Q: What is the target, and where does the binder sit on it?

A: It is an Imm33-like domain-containing protein from Agrobacterium vitis. The binder, a nanobody, is modelled against a site made of strands and neighbouring loops and helices. All structures and outcomes here are computed predictions, with no experimental measurement behind them.

Q: These are the sequences, numbered sequentially along each chain rather than by an antibody scheme.

Target: MELLEDGRFCLGVSKAVRVLEEQISLCKKFDANLSPPSFEQLAVISDGLWEGDAVKGVRYPSPPHMSGWWLITDRYDGNTKSLKTVHIRHVTYQRPEITKYISLPFGFRFSSQDDEVWFDEKVALDR

Starting nanobody: QVQLVESGGGLVQPGGSLRLSCAASGSIGDAYMTGWYRQAPGKQRELVAHIIEDIEIYYADSVKGRFTISRDNAKNTVYLQMNSLKPEDTAVYYCNERNIFRLFFSGRGDDGYESWGQGTQVTVSS

Predicted starting complex, target first:
């Protein structure tokens, strides 16, 4: 099936399908609804994200312009002035290996180093 | 350790206003998420609003446009201004503070990253 820019389009579509399959599989594992953020929504990040450091993620309920994702590395110094907001599209482009986690709904947490995912009801608002 | 004390609750008529305060004392970490939650009898506790430094403010849909959360860093106090109150706003209101650093560096099952206040009753009735 060669449609558009044959090699590049087919390759891009294949990667997107694989990422979506990983996201669906992960959500199914936890009996969770697939909750993809839009590429224009913002995430909060710390230093180390662009350097490839291991990522700890937490998804908080958030206003519509925010994805709810906080993506923090061991370089976070504890000072919120060091945190930045970036669009989800930059995260998916620069750190594709964590995109499998980003469709988990509010309340979910992950550690990329350990490939660990869990639901934290205190984060989810429903206590 | 953070100790939280809520105040400002009371009885008010529909359409009225109240201002809740959450004063924090003790050893306060660098960065916190401070939130107001409420629990009506027989219902689960729900998030009403949260504020994270100057990064993010969130309101539940049921209160958006009527409630305003704010922070006074000099007093270590977070406020919830509640306007246009309705009978369905009747609940015990709790403040919660979460240490962002501890949250992210805690493991599965560790819940030592948060502190709760004792709650303050808000009653809206005619």
């Amino acid at each position: 099936m060669e449609l558009l820019e044959d090699g590049r389009f087919c390759l891009g579509v294949s990667k997107a399908v694989r990422v979506l399959e990983e996201q669906i599989s992960l959500c199914k594992k936890f009996d969770a609804n697939l909750s993809p953020p839009s590429f224009e929504q913002l995430a909060v990040i710390s230093d180390g994200l662009w350097e490839g450091d291991a990522v700890k993620g937490v998804r908080y309920p958030s206003p519509p312009h925010m994805s709810g994702w906080w993506l923090i590395t061991d370089r976070y110094d504890g000072n919120t002035k060091s945190l930045k907001t970036v669009h989800i599209r930059h995260v998916t482009y620069q750190r594709p290996e964590i995109t499998k986690y980003i469709s988990l709904p509010f309340g979910f947490r992950f550690s990329s180093q350990d490939d660990e995912v869990w639901f934290d009801e205190k984060v989810a608002l429903d206590r | 350790q953070v100790q939280l004390v809520e105040s400002g609750g009371g009885l008010v008529q529909p359409g009225g206003s109240l201002r809740l305060s959450c004063a924090a004392s003790g050893s306060i970490g660098d960065a916190y998420m401070t939130g107001w939650y409420r629990q009506a009898p027989g219902k689960q506790r729900e998030l009403v609003a949260h504020i994270i430094e100057d990064i993010e403010i969130y309101y539940a849909d049921s209160v958006k446009g009527r409630f305003t959360i704010s922070r006074d860093n000099a007093k270590n106090t977070v406020y919830l201004q509640m306007n246009s109150l309705k009978p369905e706003d009747t609940a015990v209101y709790y403040c919660n503070e979460r240490n962002i650093f501890r949250l992210f560096f805690s493991g599965r099952g560790d819940d030592g990253y948060e502190s709760w206040g004792q709650g303050t009753q808000v009653t809206v009735s005619s």

What happens with L103I/F104Y?

A: Both swaps are in CDR3. Leu103 rests on the target's Tyr60 and hydrogen-bonds through its backbone to Arg109, while Phe104 lies against the target's Lys56, Gly57, Val58, Trp70 and Ile72. The mutant ranks far worse than the start. It has no reliable pose, so contacts cannot explain the drop.

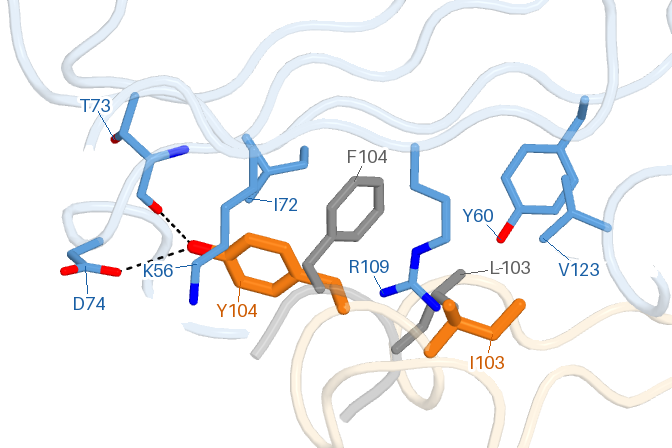
L103I/F104Y is shown with old side chains in gray, new ones in orange and target residues, including Lys56, Tyr60 and Arg109, in blue. Dashes in these pictures mark polar contacts in a single prediction; the text follows the consensus of the predictions, so the two can differ.

Q: What about D30S/Y113W?

A: Asp30 in CDR1 touches target Gly78, and Tyr113 in CDR3 hydrogen-bonds to target Asp120 and leans on Lys122. The mutant ranks about level with the start and is not kept. Ser30 bonds to the backbone of target Gly78, while Trp113 gives up the Asp120 bond and lies on target Lys122 and Val123. Gains and losses may cancel.

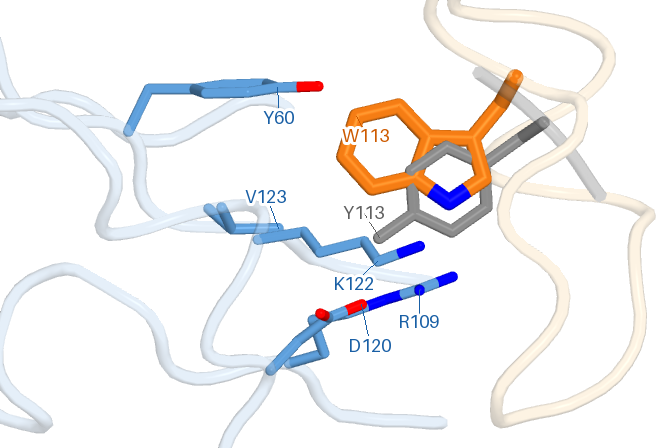
Y113W appears beside target Asp120, Lys122 and Val123.

Q: And D30S alone?

A: This changes only the residue touching target Gly78. Expected affinity is essentially unchanged, so the start remains the best design so far. Ser30 just grazes Gly78, and binder Asp54 gains a salt bridge to target Lys81. The acid at position 30 appears dispensable.

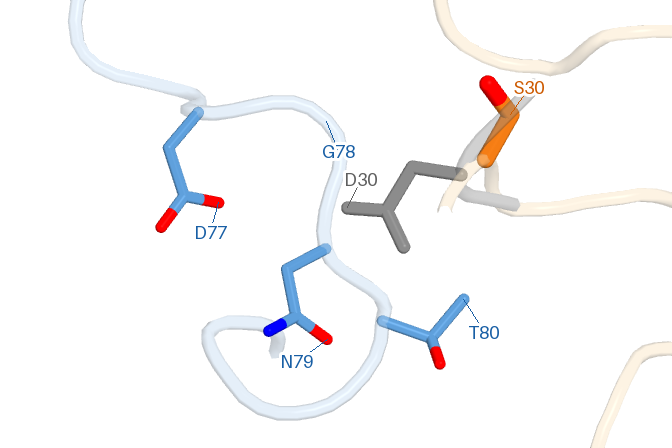
D30S is drawn with target Asp77, Gly78, Asn79 and Thr80.

Q: How does Y58I/F104Y fare?

A: Tyr58 in CDR2 covers the target's Pro61, Ser62 and Pro63, and Phe104 occupies the patch around target Trp70 and Ile72. The pair is expected to reduce affinity sharply. No dependable pose emerges. Tyrosine's hydroxyl may suit that largely nonpolar patch poorly, but both F104Y mutants carry another swap.

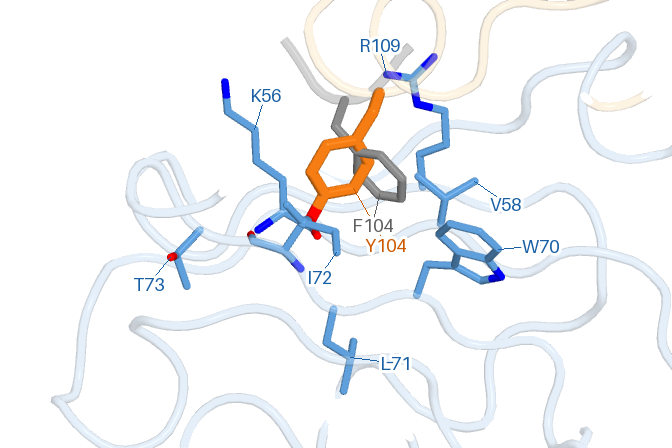
F104Y is shown among target Lys56, Val58, Trp70 and Ile72.

Q: What does L103V/F104W do?

A: It shortens the leucine on target Tyr60 and enlarges the ring beside target Trp70 and Ile72. This ranks worse than the start. The nanobody's placement is uncertain, so crowding by tryptophan is only a guess.

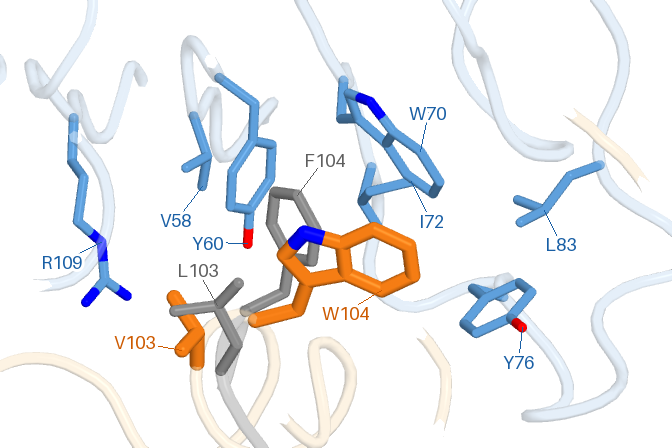
L103V/F104W appears with target Val58, Tyr60, Trp70 and Ile72.

Q: And R98K/F104H?

A: Arg98 in CDR3 lies along target Lys122 and hydrogen-bonds to its backbone, while Phe104 sits on the Trp70 patch. The swaps are expected to reduce affinity greatly. There is no trustworthy pose to read, though a more polar ring or the loss of arginine's reach could contribute.

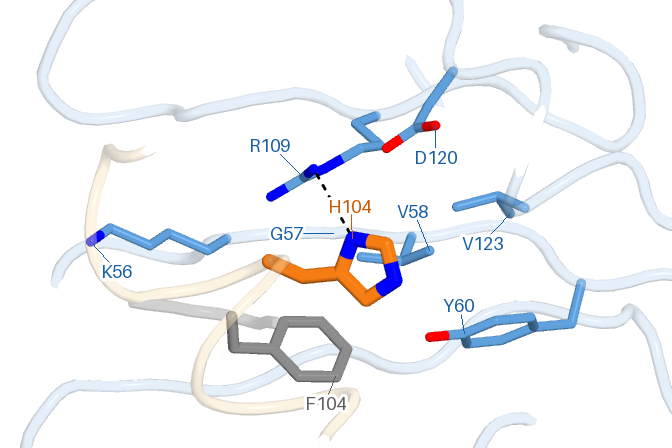
F104H is drawn with target Lys56, Gly57, Val58 and Tyr60.

Q: What comes of D30P/L103F?

A: Asp30 contacts target Gly78, and Leu103 meets target Tyr60 and Arg109. The mutant ranks worse, leaving the start in place. Its binding geometry is unresolved, so neither the rigid proline nor the bulky phenylalanine can be singled out.

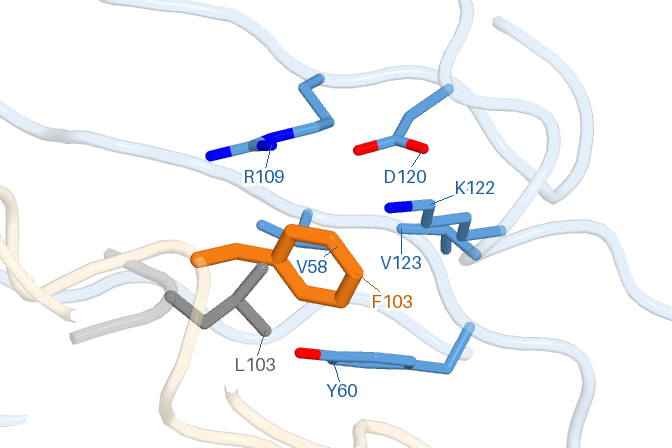
L103F is shown with target Val58, Tyr60 and Arg109.

Q: What about F104M?

A: It replaces the ring lying on target Lys56, Gly57, Val58, Trp70 and Ile72. This swap is expected to enhance affinity, and the mutant becomes the best design so far. Met104 keeps all those neighbours, while binder Phe105 gains target Ile72 and Thr73, and binder Phe101 reaches target Gly78. A flexible, nonpolar chain probably lets the loop settle more closely, which would also fit the poorer ranks of mutants with tyrosine, tryptophan or histidine here.

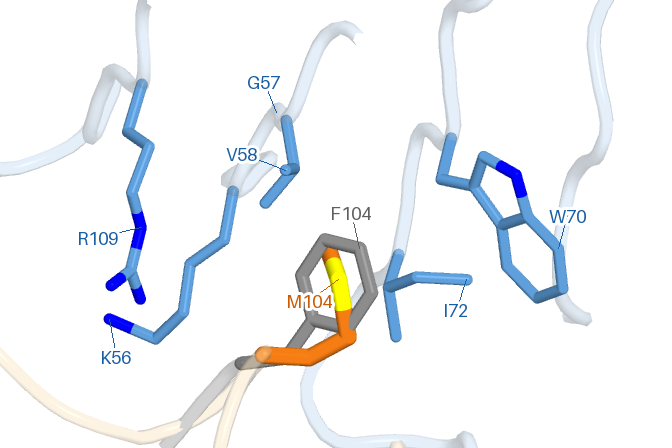
F104M appears among target Lys56, Gly57, Val58, Trp70 and Ile72.

Q: With Met104 in place, what does M33I/G107R do?

A: Met33 in CDR1 rests on target Tyr60, and Gly107 in CDR3 only brushes target Trp118. The mutant ranks far better, and both swaps carry forward. Ile33 stays on Tyr60, which now also touches binder His50 and hydrogen-bonds to binder Arg98. Arg107 finds no lasting partner, and binder Ser106 loses a backbone bond to target Arg109. The compact isoleucine may let its neighbours gather around Tyr60, but Arg107 could also matter by reshaping the loop.

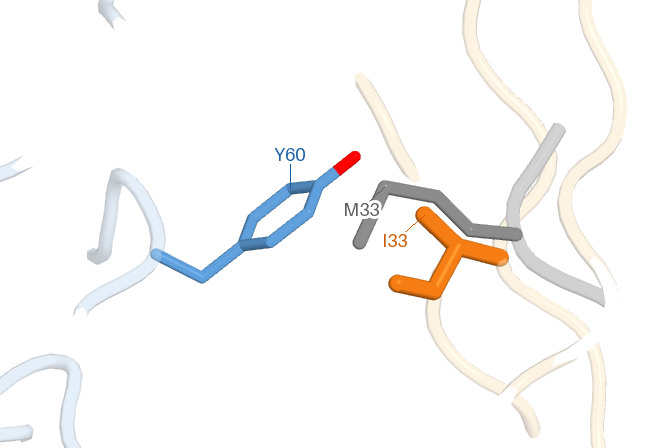
M33I is drawn beside target Tyr60.

Q: How about E53L/E56H?

A: In CDR2, Glu53 touches target Thr80, and Glu56 lies against target Ser62 and Pro63. Compared with the best design so far, this ranks far worse. Leu53 keeps Thr80 and adds target Trp70, while His56 keeps its neighbours and adds target Met66. The added contacts do not explain the decline, though losing two negative charges might.

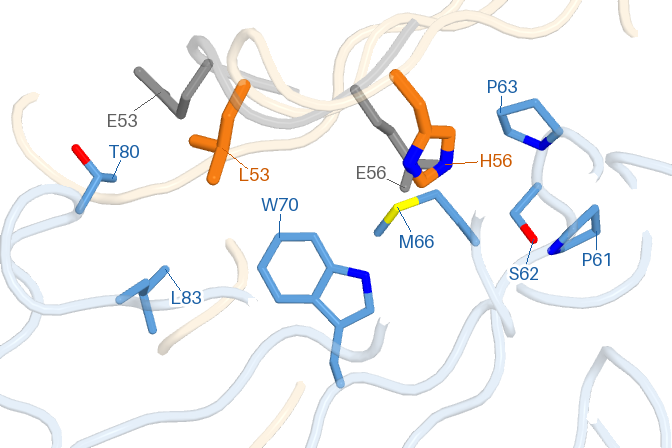
E53L/E56H is shown with target Ser62, Pro63, Met66, Trp70 and Thr80.

Q: What happens with F101T/L103D?

A: In CDR3, Phe101 lies on target Tyr76 and Gly78, and Leu103 by now offers just its backbone bond to target Arg109. Together the swaps are expected to enhance affinity greatly, and both are kept. Thr101 touches Tyr76 and hydrogen-bonds to it. Asp103 retains the backbone bond, adds a salt bridge to Arg109, and both touches and hydrogen-bonds to target Tyr60. Framework residues Tyr37 and Arg45 also gain contacts with target Arg127, though a few contacts elsewhere disappear.

Small polar side chains probably suit these hydroxyl and charged partners. Isoleucine, valine and phenylalanine at 103 cannot offer that chemistry, but each swap's share of the gain is unknown.

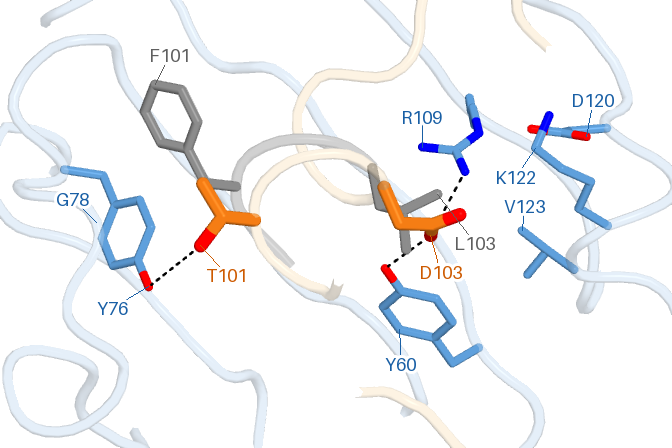
F101T/L103D appears with target Tyr60, Tyr76, Gly78 and Arg109.

Q: And Y58I on that design?

A: Binder Tyr58 now spans target Pro61, Ser62 and Leu125. Replacing it is expected to reduce affinity substantially. Ile58 holds Pro61 and Ser62 but misses Leu125, and binder Glu56 and Tyr113 lose touch with target Ser62 and Lys122, respectively. The long aromatic side chain seems to bridge two target loops in a way isoleucine cannot.

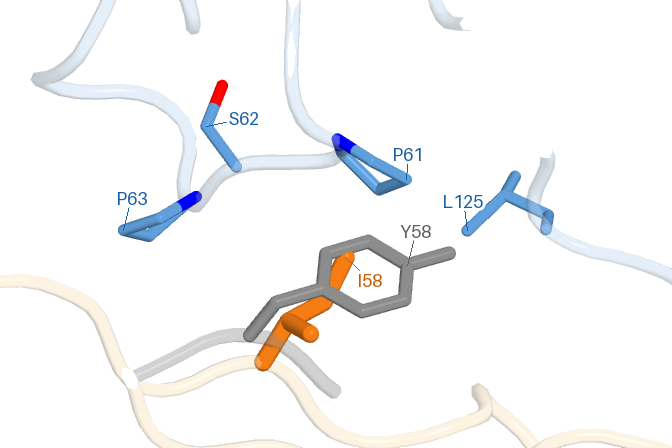
Y58I is drawn with target Pro61, Ser62, Pro63 and Leu125.

Q: What does R98H/D110E give?

A: Both CDR3 residues hydrogen-bond to target Lys122, Arg98 to the lysine's backbone and Asp110 through its own. Arg98 also rests on that lysine, close to the like-charged target Arg127. The result ranks far worse and is set aside. His98 and Glu110 make only glancing contacts, although binder Asp111 gains a salt bridge to Lys122. The lost hydrogen bonds probably outweigh that gain and any relief of repulsion.

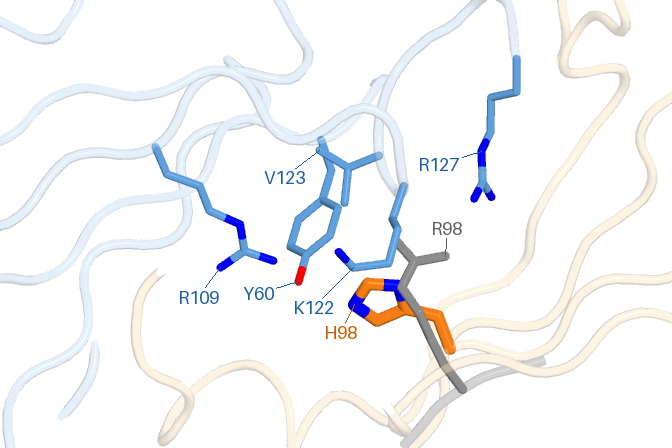
R98H is shown with target Tyr60, Arg109, Lys122, Val123 and Arg127.

Q: What about E56D/R108M?

A: Binder Glu56 touches target Ser62 and Pro63 and now hydrogen-bonds to Trp70. Arg108 in CDR3 forms a salt bridge with target Glu116, bonds to the backbone of Val117 and lies on Trp118. These swaps are expected to reduce affinity by a wide margin. The nanobody shifts, with Asp56 meeting target His65 and Met66, and Met108 resting on target Asp120. Aspartate may be too short to reach Trp70, and methionine cannot form the salt bridge, so either could loosen the original arrangement.

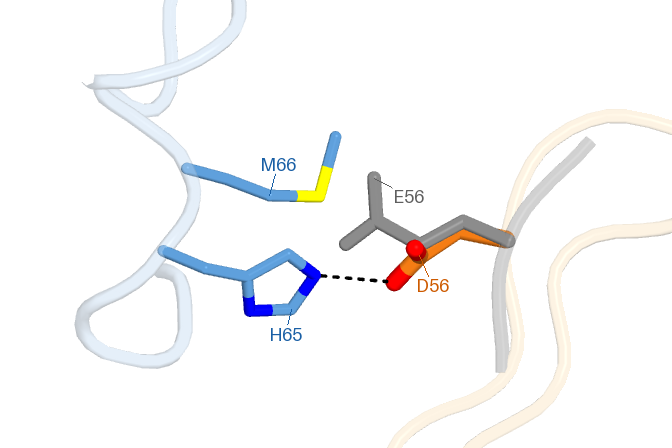
E56D appears near target His65 and Met66, with the old binder laid onto the new pose.

Q: And E53I/E56G?

A: Glu53 sits against target Thr80, and Glu56 engages target Ser62, Pro63 and Trp70. This mutant ranks far worse than the best design so far. Ile53 has no stable contact, Gly56 scarcely reaches Pro63, and binder Thr101 loses its bond to target Tyr76. Both length and charge may matter at position 56, although its histidine, aspartate and glycine variants each come with a second swap.

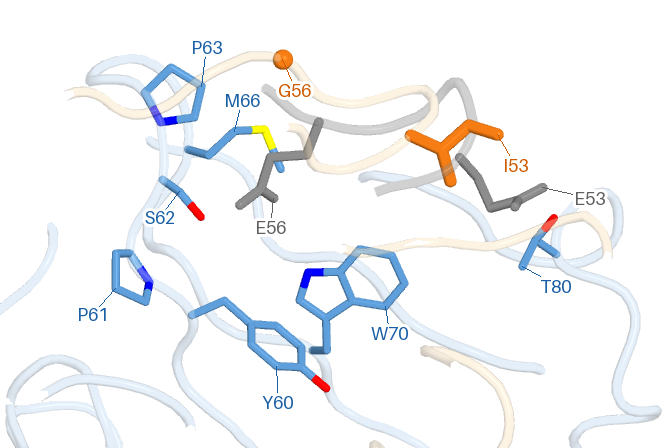
E53I/E56G is drawn with target Ser62, Pro63, Trp70 and Thr80.

Q: Which design is best overall?

A: The one carrying M33I/F101T/L103D/M104 in place of the original residues, together with Arg107, or in full M33I/F101T/L103D/F104M/G107R. It ranks far better than the start, and its interface is predicted with confidence.

Final nanobody: QVQLVESGGGLVQPGGSLRLSCAASGSIGDAYITGWYRQAPGKQRELVAHIIEDIEIYYADSVKGRFTISRDNAKNTVYLQMNSLKPEDTAVYYCNERNITRDMFSRRGDDGYESWGQGTQVTVSS

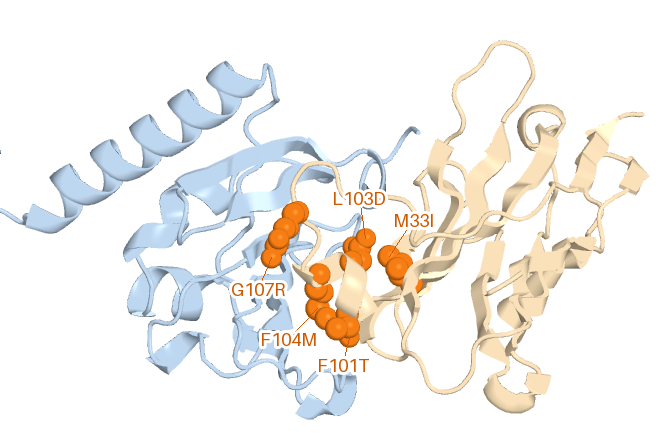
The whole final complex shows the target in pale blue and the binder in pale orange, with side chains that differ from the start as orange spheres.

Q: So what does this target want from a binder?

A: The predictions favor a flexible, nonpolar methionine at binder position 104, against target Trp70 and Ile72, and a tyrosine at 58 reaching from target Pro61 to Leu125. Single swaps support both.

Paired swaps suggest the rest: a small hydrogen-bonding residue at 101 for target Tyr76, an acid at 103 for target Arg109 and Tyr60, and a compact hydrophobe at 33 on Tyr60, accompanied by arginine at 107. They also favor keeping the binder's Glu53 and Glu56 by target Thr80 and Trp70, its Arg98 and Asp110 at target Lys122, and its Arg108 opposite target Glu116.

Serine at binder position 30 appears neutral, with or without tryptophan at 113. The predictions argue against isoleucine at 58 and, less directly, against larger or more polar rings at 104, other hydrophobes at 103, and giving up charged residues merely for more surface contact.